# Mutating a minibinder against a prophage protein

The target is a prophage protein.

Target sequence: MEKKVIIGGKEVRLVSSGATPIFYKNAFKADFFEDFGEIMEIADTASKAKKGQEMKALLPMFKSGQIAKLYNFMWVYAKNADQSIKPLDEWIESFDEFPLFDFLQELMDLMMSSITTKKG

Starting minibinder: SEMERLVERLIAVLREIRALKEELEEAEEDDDSTEEIRARLKQAFVTFLYLAIKLGQNPEFRAFLAQ

Predicted starting complex, target first:
């Protein structure tokens, strides 16, 4: 699956492929499916919390910095499309702005396709 | 406050996710179509991520986490 987004006025290609877990492991020393699963499981676990305790169930996500991993996912999909891009920090700094909010739909589409493609 | 509004919306979307997952299980048991339910669940999770990012950037919430 391929998406194109405009980040800080620049067109960026985002690609999901079978190489995604390899690029992720090499860059972040972490397992792609584990990090993806942790984000998905927090919402599931919090949704099952006793009424009035949903935020308590979500606090580990905020304290552990799990939301910042969404930048890792953006980077790995960009890396699939263009293997010459810089490491995450330098790559983000190369843009005038990086409004992650604007790309959540595209990111989710790519993340879901990564699960489906891998199950093959 | 902005923090309180974001927290309320985040809790609401989590309850929506729970309801949609229950609806999905029921449709699967009945061998009914799940395409619409799955589309709504995907959208609810996108909304969850949006709110989580906004809350994580909220100054009052960040001060709360630092305690």
């Amino acid at each position: 699956m391929e998406k194109k987004v405009i980040i800080g006025g620049k067109e960026v290609r985002l690609v999901s492929s079978g190489a995604t877990p390899i690029f992720y492991k090499n860059a972040f020393k972490a397992d792609f499916f584990e990090d993806f699963g942790e984000i998905m499981e927090i919402a599931d676990t919090a949704s099952k919390a006793k009424k009035g305790q949903e935020m308590k169930a979500l606090l580990p996500m905020f304290k552990s910095g799990q939301i910042a991993k969404l930048y890792n996912f953006m980077w790995v999909y960009a890396k699939n499309a263009d293997q010459s891009i810089k490491p995450l920090d330098e790559w983000i700094e190369s843009f005038d702005e990086f409004p992650l909010f604007d790309f959540l739909q595209e990111l989710m589409d790519l993340m879901m396709s990564s699960i489906t493609t891998k199950k093959g | 406050s902005e923090m309180e509004r974001l927290v309320e919306r985040l809790i609401a979307v989590l309850r929506e996710i729970r309801a949609l997952k229950e609806e999905l299980e029921e449709a699967e048991e009945d061998d009914d179509s799940t395409e619409e339910i799955r589309a709504r669940l995907k959208q609810a999770f996108v909304t969850f991520l949006y709110l989580a990012i906004k809350l994580g950037q909220n100054p009052e919430f960040r001060a709360f986490l630092a305690q």

All structures and effects on binding described here are computed, and none has been tested by experiment.

## Trial 1: F48Q

Once F48Q is in the sequence, predicted affinity is higher than that of the starting design. On the binder's second helix, F48 lies against target A43, L58 and M61. Glutamine instead meets target I42 and hydrogen-bonds to the backbone of target I39. A slimmer, flexible side chain may fit here more easily than a rigid ring. The variant becomes the reference, the best design so far and the basis for further mutation.

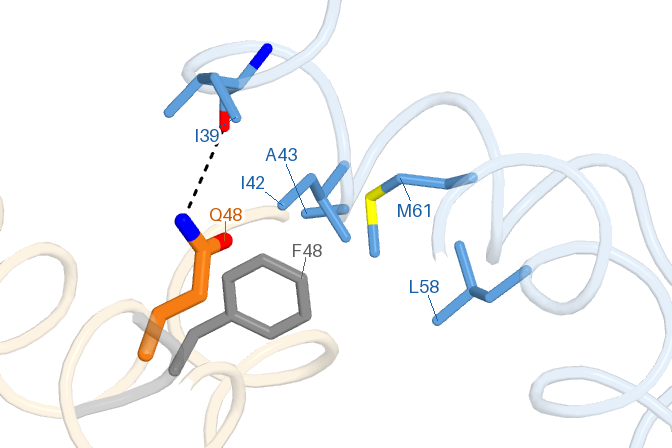
F48Q with the old side chain in gray, the new one in orange, and target I39, I42, A43, L58 and M61 in blue. In every panel, a dashed line is a polar contact in that particular model; the text follows the consensus of the predictions, so the two can differ.

## Trial 2: I17V/G56A

The modeled effect of I17V/G56A on binding, judged against the reference, is a reduction. Alanine 56 rests on target F62, which glycine only grazes, but the shorter valine 17 lets go of target A43. The salt bridge from binder R15 to target E54 also disappears. Losses along the first helix may outweigh the gains, and neither mutation is kept.

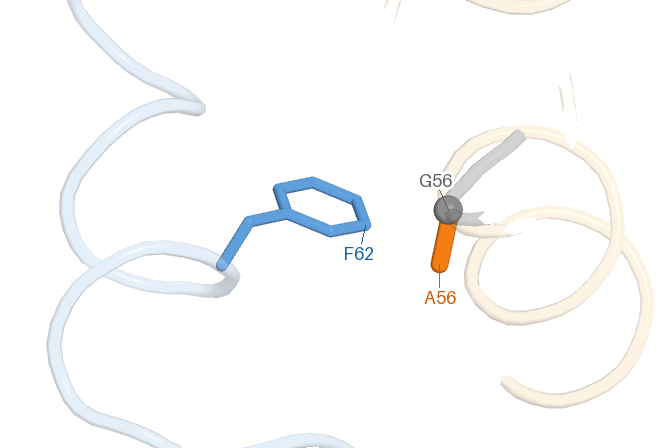
G56A beside target F62.

## Trial 3: E25R/I53L

With E25R/I53L, the binder is predicted to underperform the reference. Residue 25 makes no lasting contact in either form, and leucine 53 touches target L70, L100, F101 and L104 just as isoleucine does. The first helix gains contacts near its start and loses others with target A43 and E54, but the mutated sites themselves offer no explanation. The pair is dropped.

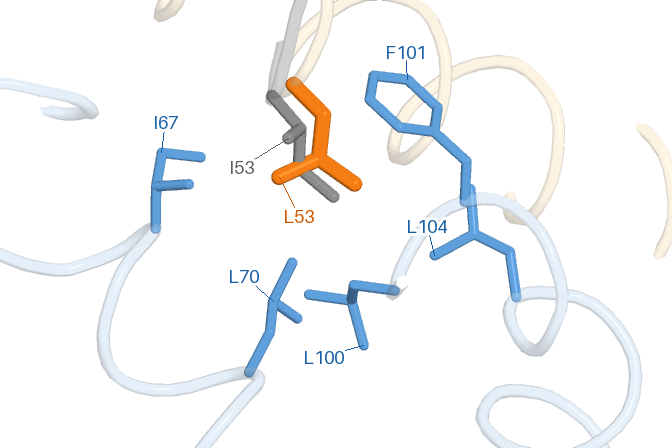
I53L among target I67, L70, L100, F101 and L104.

## Trial 4: L14A/L49F

Carrying L14A/L49F, the modeled complex appears more stable than the reference. Phenylalanine 49 keeps leucine's contacts with target L70, L104 and M108 and extends to I39, I42 and I67. On the first helix, alanine 14 trades target I42 and A43 for A46 and S47. The ring plausibly fills a hydrophobic pocket while the small methyl group lets its helix settle, though their contributions cannot be separated. This becomes the reference.

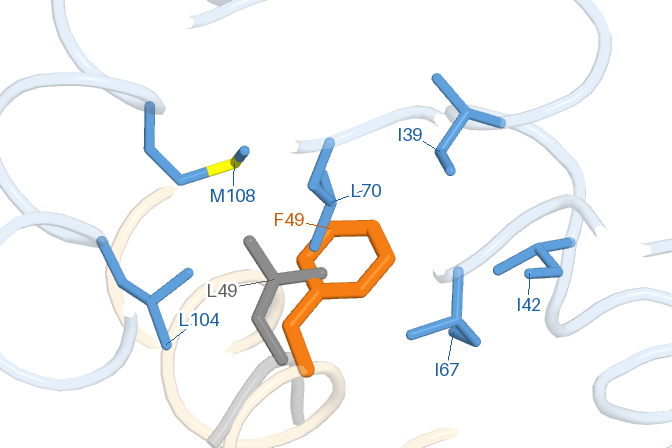
L49F among target I39, I42, I67, L70, L104 and M108.

## Trial 5: E25V/L41I

If the binder undergoes E25V/L41I, its complex is expected to form about as readily as the reference. Isoleucine 41 preserves leucine's hydrophobic contact with target M112, and position 25 gives up only a glancing approach to target T117. Binder F45 loses target M112 at no evident net cost. The reference stands.

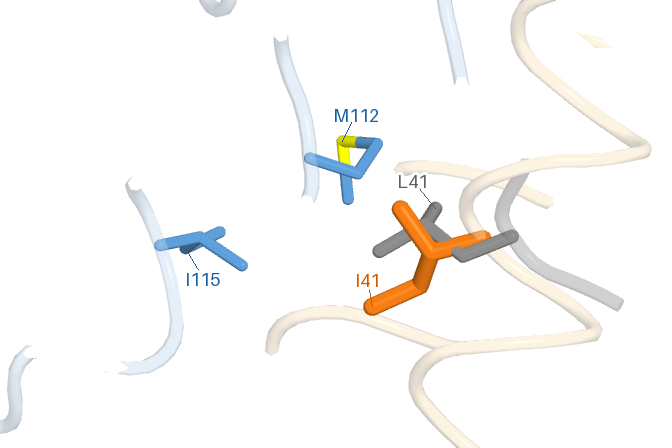
L41I near target M112 and I115.

## Trial 6: G56M

G56M leaves the predicted stability of the complex essentially unchanged. Where glycine on the second helix only brushes target F62, methionine lies against both F62 and I67. The cost of ordering a flexible side chain may offset the added packing. The mutation is not retained.

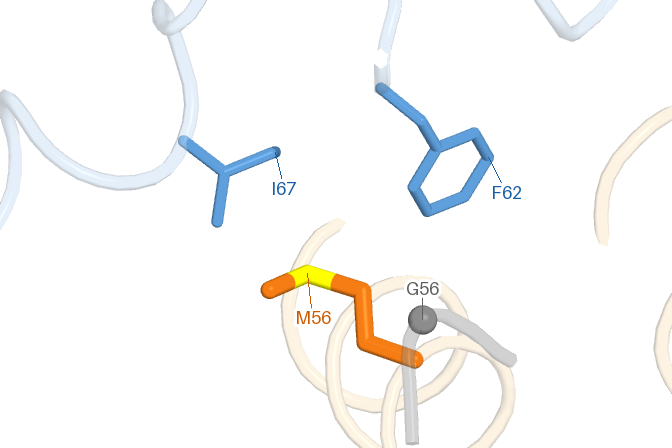
G56M beside target F62 and I67.

## Trial 7: E28G/K54N

With E28G/K54N in the sequence, computed affinity is about the same. Glycine removes the binder loop's hydrogen bond and packing with target T117, while asparagine 54 maintains lysine's contact with target F101. Binder K42 gains a hydrogen bond to target Q105, so the loop contact seems either dispensable or compensated. The reference is unchanged.

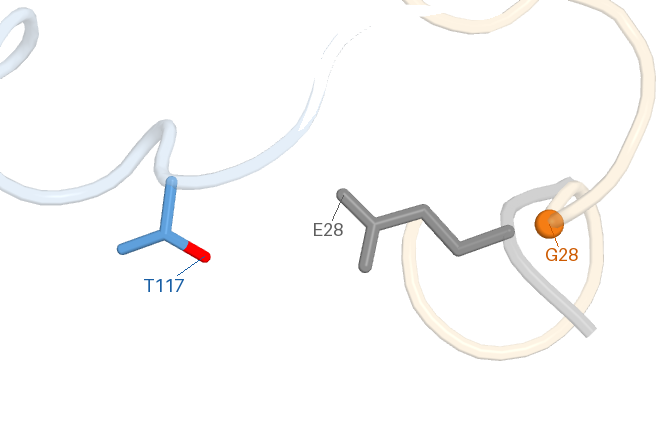
E28G beside target T117.

## Trial 8: K21I/L41I

The predicted effect of K21I/L41I on binding is a large reduction from the reference. Binder K21 donates a hydrogen bond to the backbone of target M40, which an isoleucine side chain cannot do. Residue 41 still meets target M112. Because L41I is tolerated in trial 5, the lost polar contact at position 21 is the likelier cause. Both mutations are discarded.

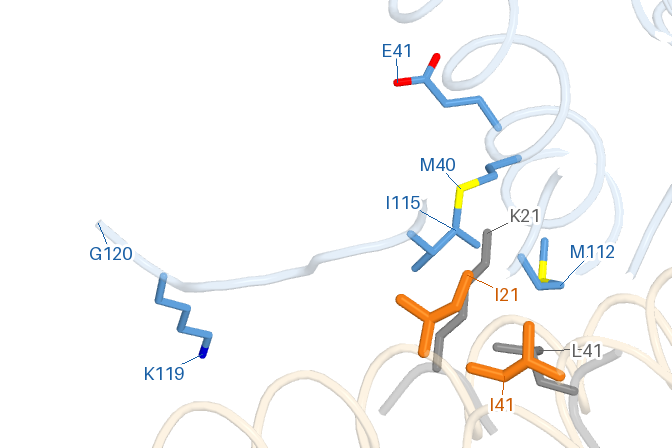
K21I/L41I with target M40, E41, M112 and I115.

## Trial 9: A14T

Bearing A14T, the binder is predicted to fall far short of the reference. Alanine 14 sits against target A46 and S47, whereas the threonine variant cannot be placed reliably. Size alone is an unlikely cause, since leucine occupies this site in earlier designs. Threonine's hydroxyl and its branch next to the backbone may suit this helical contact poorly. Alanine stays.

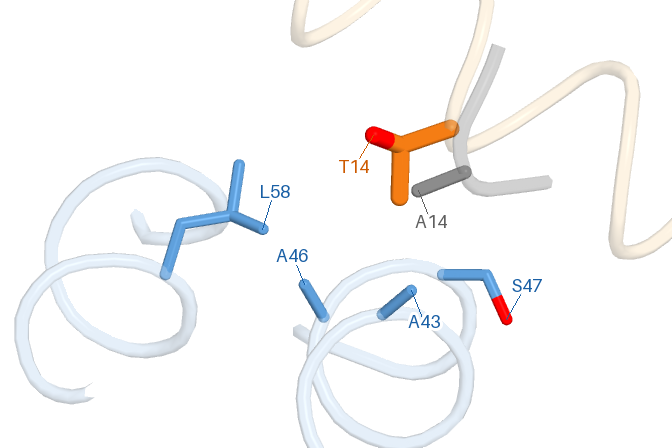
A14T with target A43, A46, S47 and L58.

## Trial 10: V7F/K21P

Carrying V7F/K21P, the complex appears less stable than the reference in the model. Phenylalanine 7 adds target E54 to valine's contacts with M55 and L58, but nearby binder L10 loses target L58, M61 and F62. Proline 21 forfeits the hydrogen bond to target M40 and may distort the first helix. Either mutation could be responsible, and neither is kept.

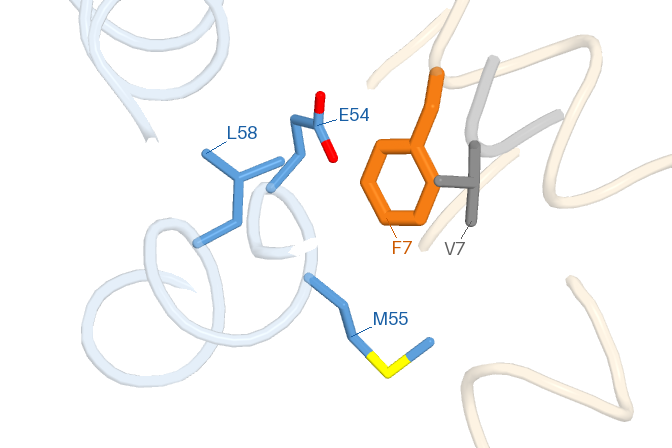
V7F beside target E54, M55 and L58.

## Trial 11: Q48M

If the binder undergoes Q48M, its complex is predicted to form about as readily as before. In the current reference, glutamine 48 only skims target I42, A43 and M61 and no longer makes its earlier hydrogen bond. Methionine packs against these residues, while binder F49 loses target I67. The tie suggests that trial 1 owes more to removing the ring than to adding a polar group. Glutamine remains.

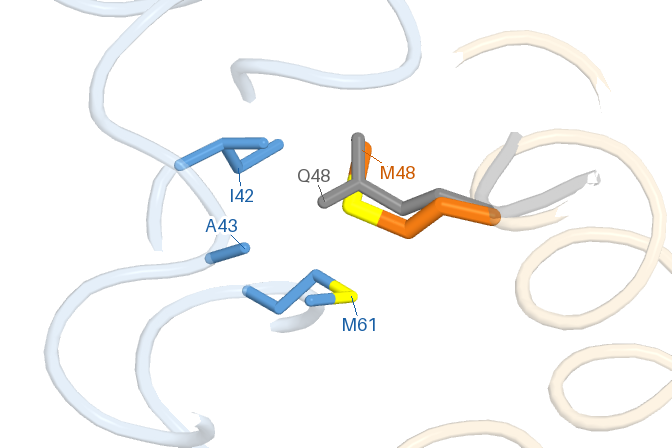
Q48M beside target I42, A43 and M61.

## Trial 12: D31A/I53L

D31A/I53L is computed to stabilize the complex. Isoleucine 53 touches only target F101 in the reference, whereas leucine reaches L100 and L104 as well. Binder Q57 also gains target F101, and binder L65 forms a backbone hydrogen bond to target K63. Residue 31 has no persistent contact, though alanine may favor the second helix. The contrast with trial 3 could reflect the different partner mutation or the repacking that follows L14A/L49F. Both mutations enter the reference.

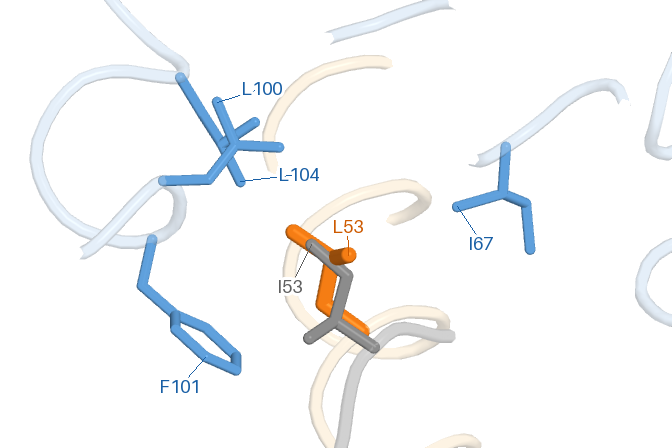
I53L among target I67, L100, F101 and L104.

## Trial 13: L24M/F49Y

Once L24M/F49Y is in the sequence, expected affinity is much lower, and no dependable binding geometry emerges. In the reference, binder L24 makes no sustained contact, while F49 nestles among target I39, I42, L70, L104 and M108. Burying a tyrosine hydroxyl in that nonpolar pocket is the more plausible penalty, although it is not tested alone. The pair is rejected.

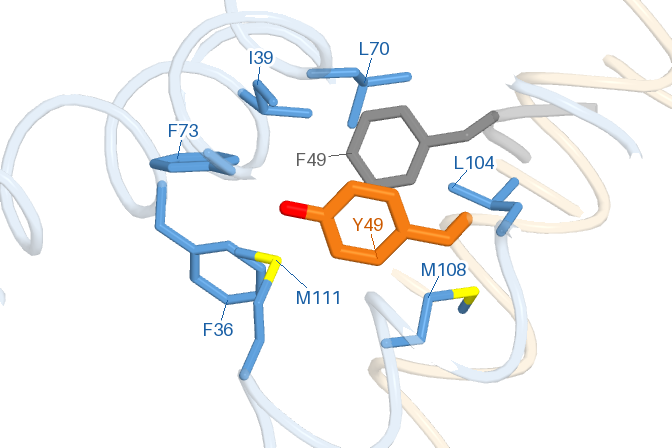
F49Y among target F36, I39, L70, F73, L104, M108 and M111.

## Trial 14: R15E

Judged against the reference, the computed effect of R15E is a large loss of binding. Arginine 15 lies along target S47 and hydrogen-bonds to the backbone of A49 in a target loop. Glutamate is shorter, cannot donate such a bond, and brings negative charge near target E54. These reasons are inferred, since the variant's placement is uncertain. Arginine is retained.

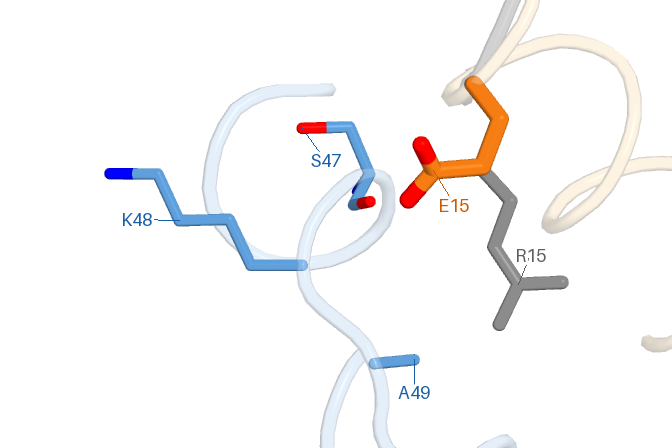
R15E laid onto the reference pose, with target S47, K48 and A49.

## Trial 15: R15V/V46L

With R15V/V46L, the binder is predicted to underperform the reference by a wide margin, and its position on the target is unresolved. Valine cannot reproduce arginine's hydrogen bond to target A49. On the second helix, leucine may crowd the site where binder V46 meets target L104, Q105 and M108. The two effects cannot be told apart, and the reference stands.

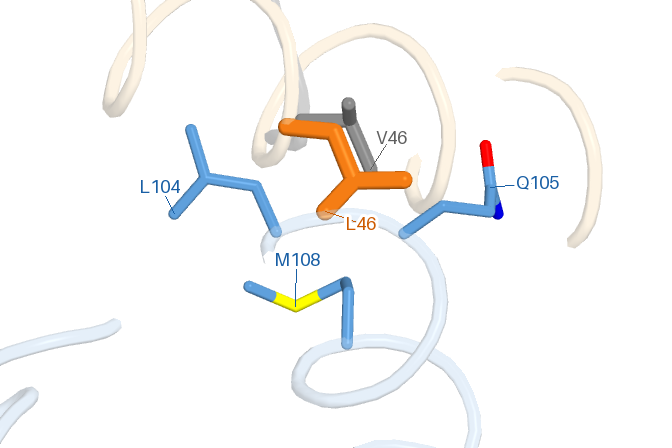
V46L superimposed on the reference pose, with target L104, Q105 and M108.

## Trial 16: R15A/E25R

Carrying R15A/E25R, the predicted complex appears far less stable than the reference, again without a reliable arrangement. Binder E25 has no regular target partner, whereas alanine 15 lacks the reach and donor groups that arginine offers target S47 and A49. Together with the preceding two trials, this points to the loss of arginine, although E25R may contribute. Neither mutation is carried forward.

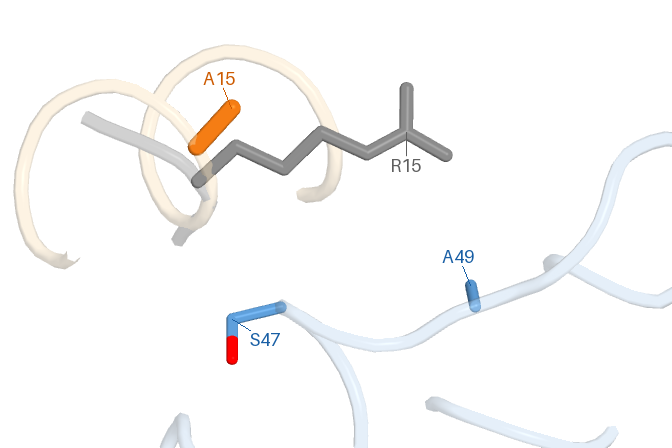
R15A overlaid on the reference pose, with target S47 and A49.

## Trial 17: L41Y/L65P

If the binder undergoes L41Y/L65P, its complex is expected to form much less readily. The binder adopts a different pose, with tyrosine 41 packing against and hydrogen-bonding to target E97, whereas leucine 41 in the current reference has no firm contact. Proline 65 loses the packing on target F62 and the backbone hydrogen bond to target K63, and may disrupt the third helix. The new contact apparently cannot compensate, and the pair is dropped.

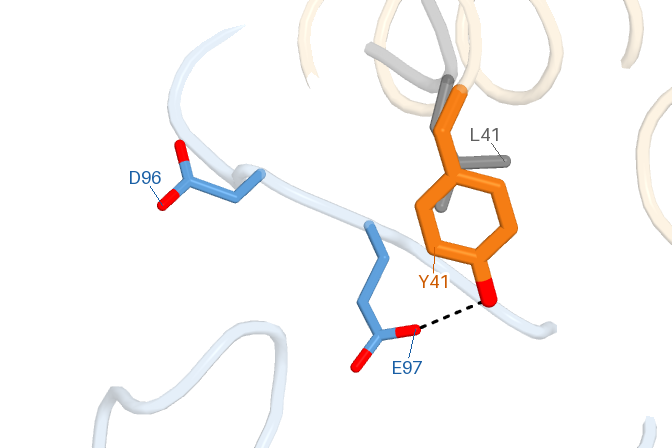
L41Y near target D96 and E97, with the old binder laid onto the new pose.

## Trial 18: L53I/F64E

L53I/F64E is predicted to destabilize the complex. Isoleucine 53 keeps target L100, F101 and L104. On the third helix, however, a ring resting on target M55 and L59 gives way to a carboxylate that hardly reaches M55. That loss of hydrophobic cover is a likely cause, though L53I may share in it. Binder F49 also loses target I42, and binder L65 its bond to target K63. The reference holds.

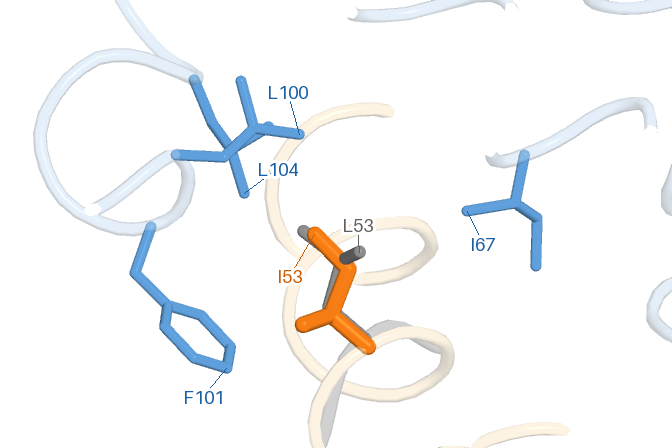
L53I among target I67, L100, F101 and L104.

## Trial 19: K21Y

With K21Y in the sequence, predicted affinity is about unchanged. Tyrosine gives up lysine's salt bridge with target E41 but preserves the hydrogen bond to the backbone of target M40. Set beside the isoleucine and proline variants, this suggests that a long hydrogen-bond donor matters more here than positive charge. Lysine stays.

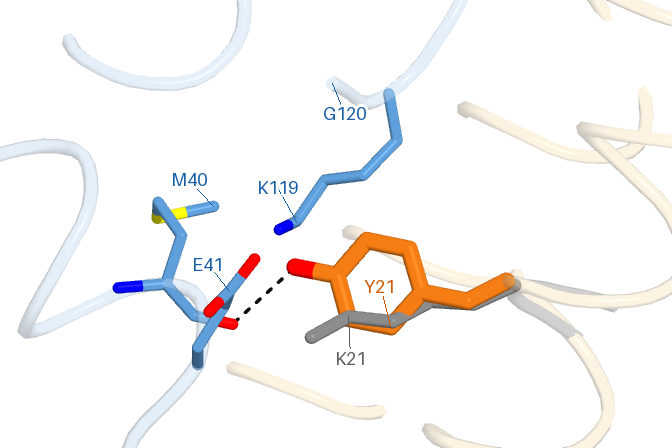
K21Y with target M40, E41, K119 and G120.

## The resulting design: L14A/D31A/F48Q/L49F/I53L

The best design is that of trial 12, which also carries the mutations of trials 1 and 4. Its interface is modeled with confidence, and it is predicted to bind far better than the starting design.

Final sequence: SEMERLVERLIAVAREIRALKEELEEAEEDADSTEEIRARLKQAFVTQFYLALKLGQNPEFRAFLAQ

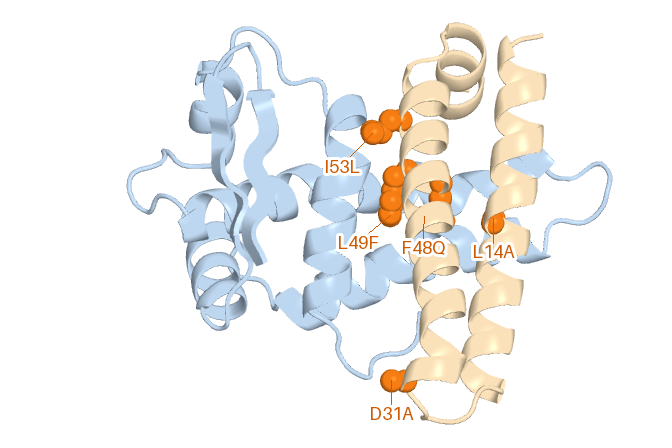
The final complex, with the target in pale blue, the binder in pale orange and the side chains that differ from the start as orange spheres.

## What this target wants from a binder

The predictions favor a broad hydrophobic face centered on the binder's second helix. Phenylalanine at 49 occupies the pocket of target I39, I42, L70, L104 and M108, supported by binder F45, V46 and Y50. In this setting, leucine at 53 covers target L100, F101 and L104, and position 48 accepts flexible glutamine or methionine. Nonpolar residues at binder positions 7, 10, 61, 64 and 65 cover the target patch around M55, L58, L59 and F62.

On the first helix, the models favor alanine at 14 and long side chains that hydrogen-bond to the target backbone: arginine at 15, and lysine or tyrosine at 21. They disfavor phenylalanine at 48, threonine at 14 and every tested replacement of arginine 15. Paired mutations also caution, less conclusively, against a hydroxyl at 49, a negative charge at 64 and proline in the contacting helices. Extra packing from methionine at 48 or 56 brings no predicted gain.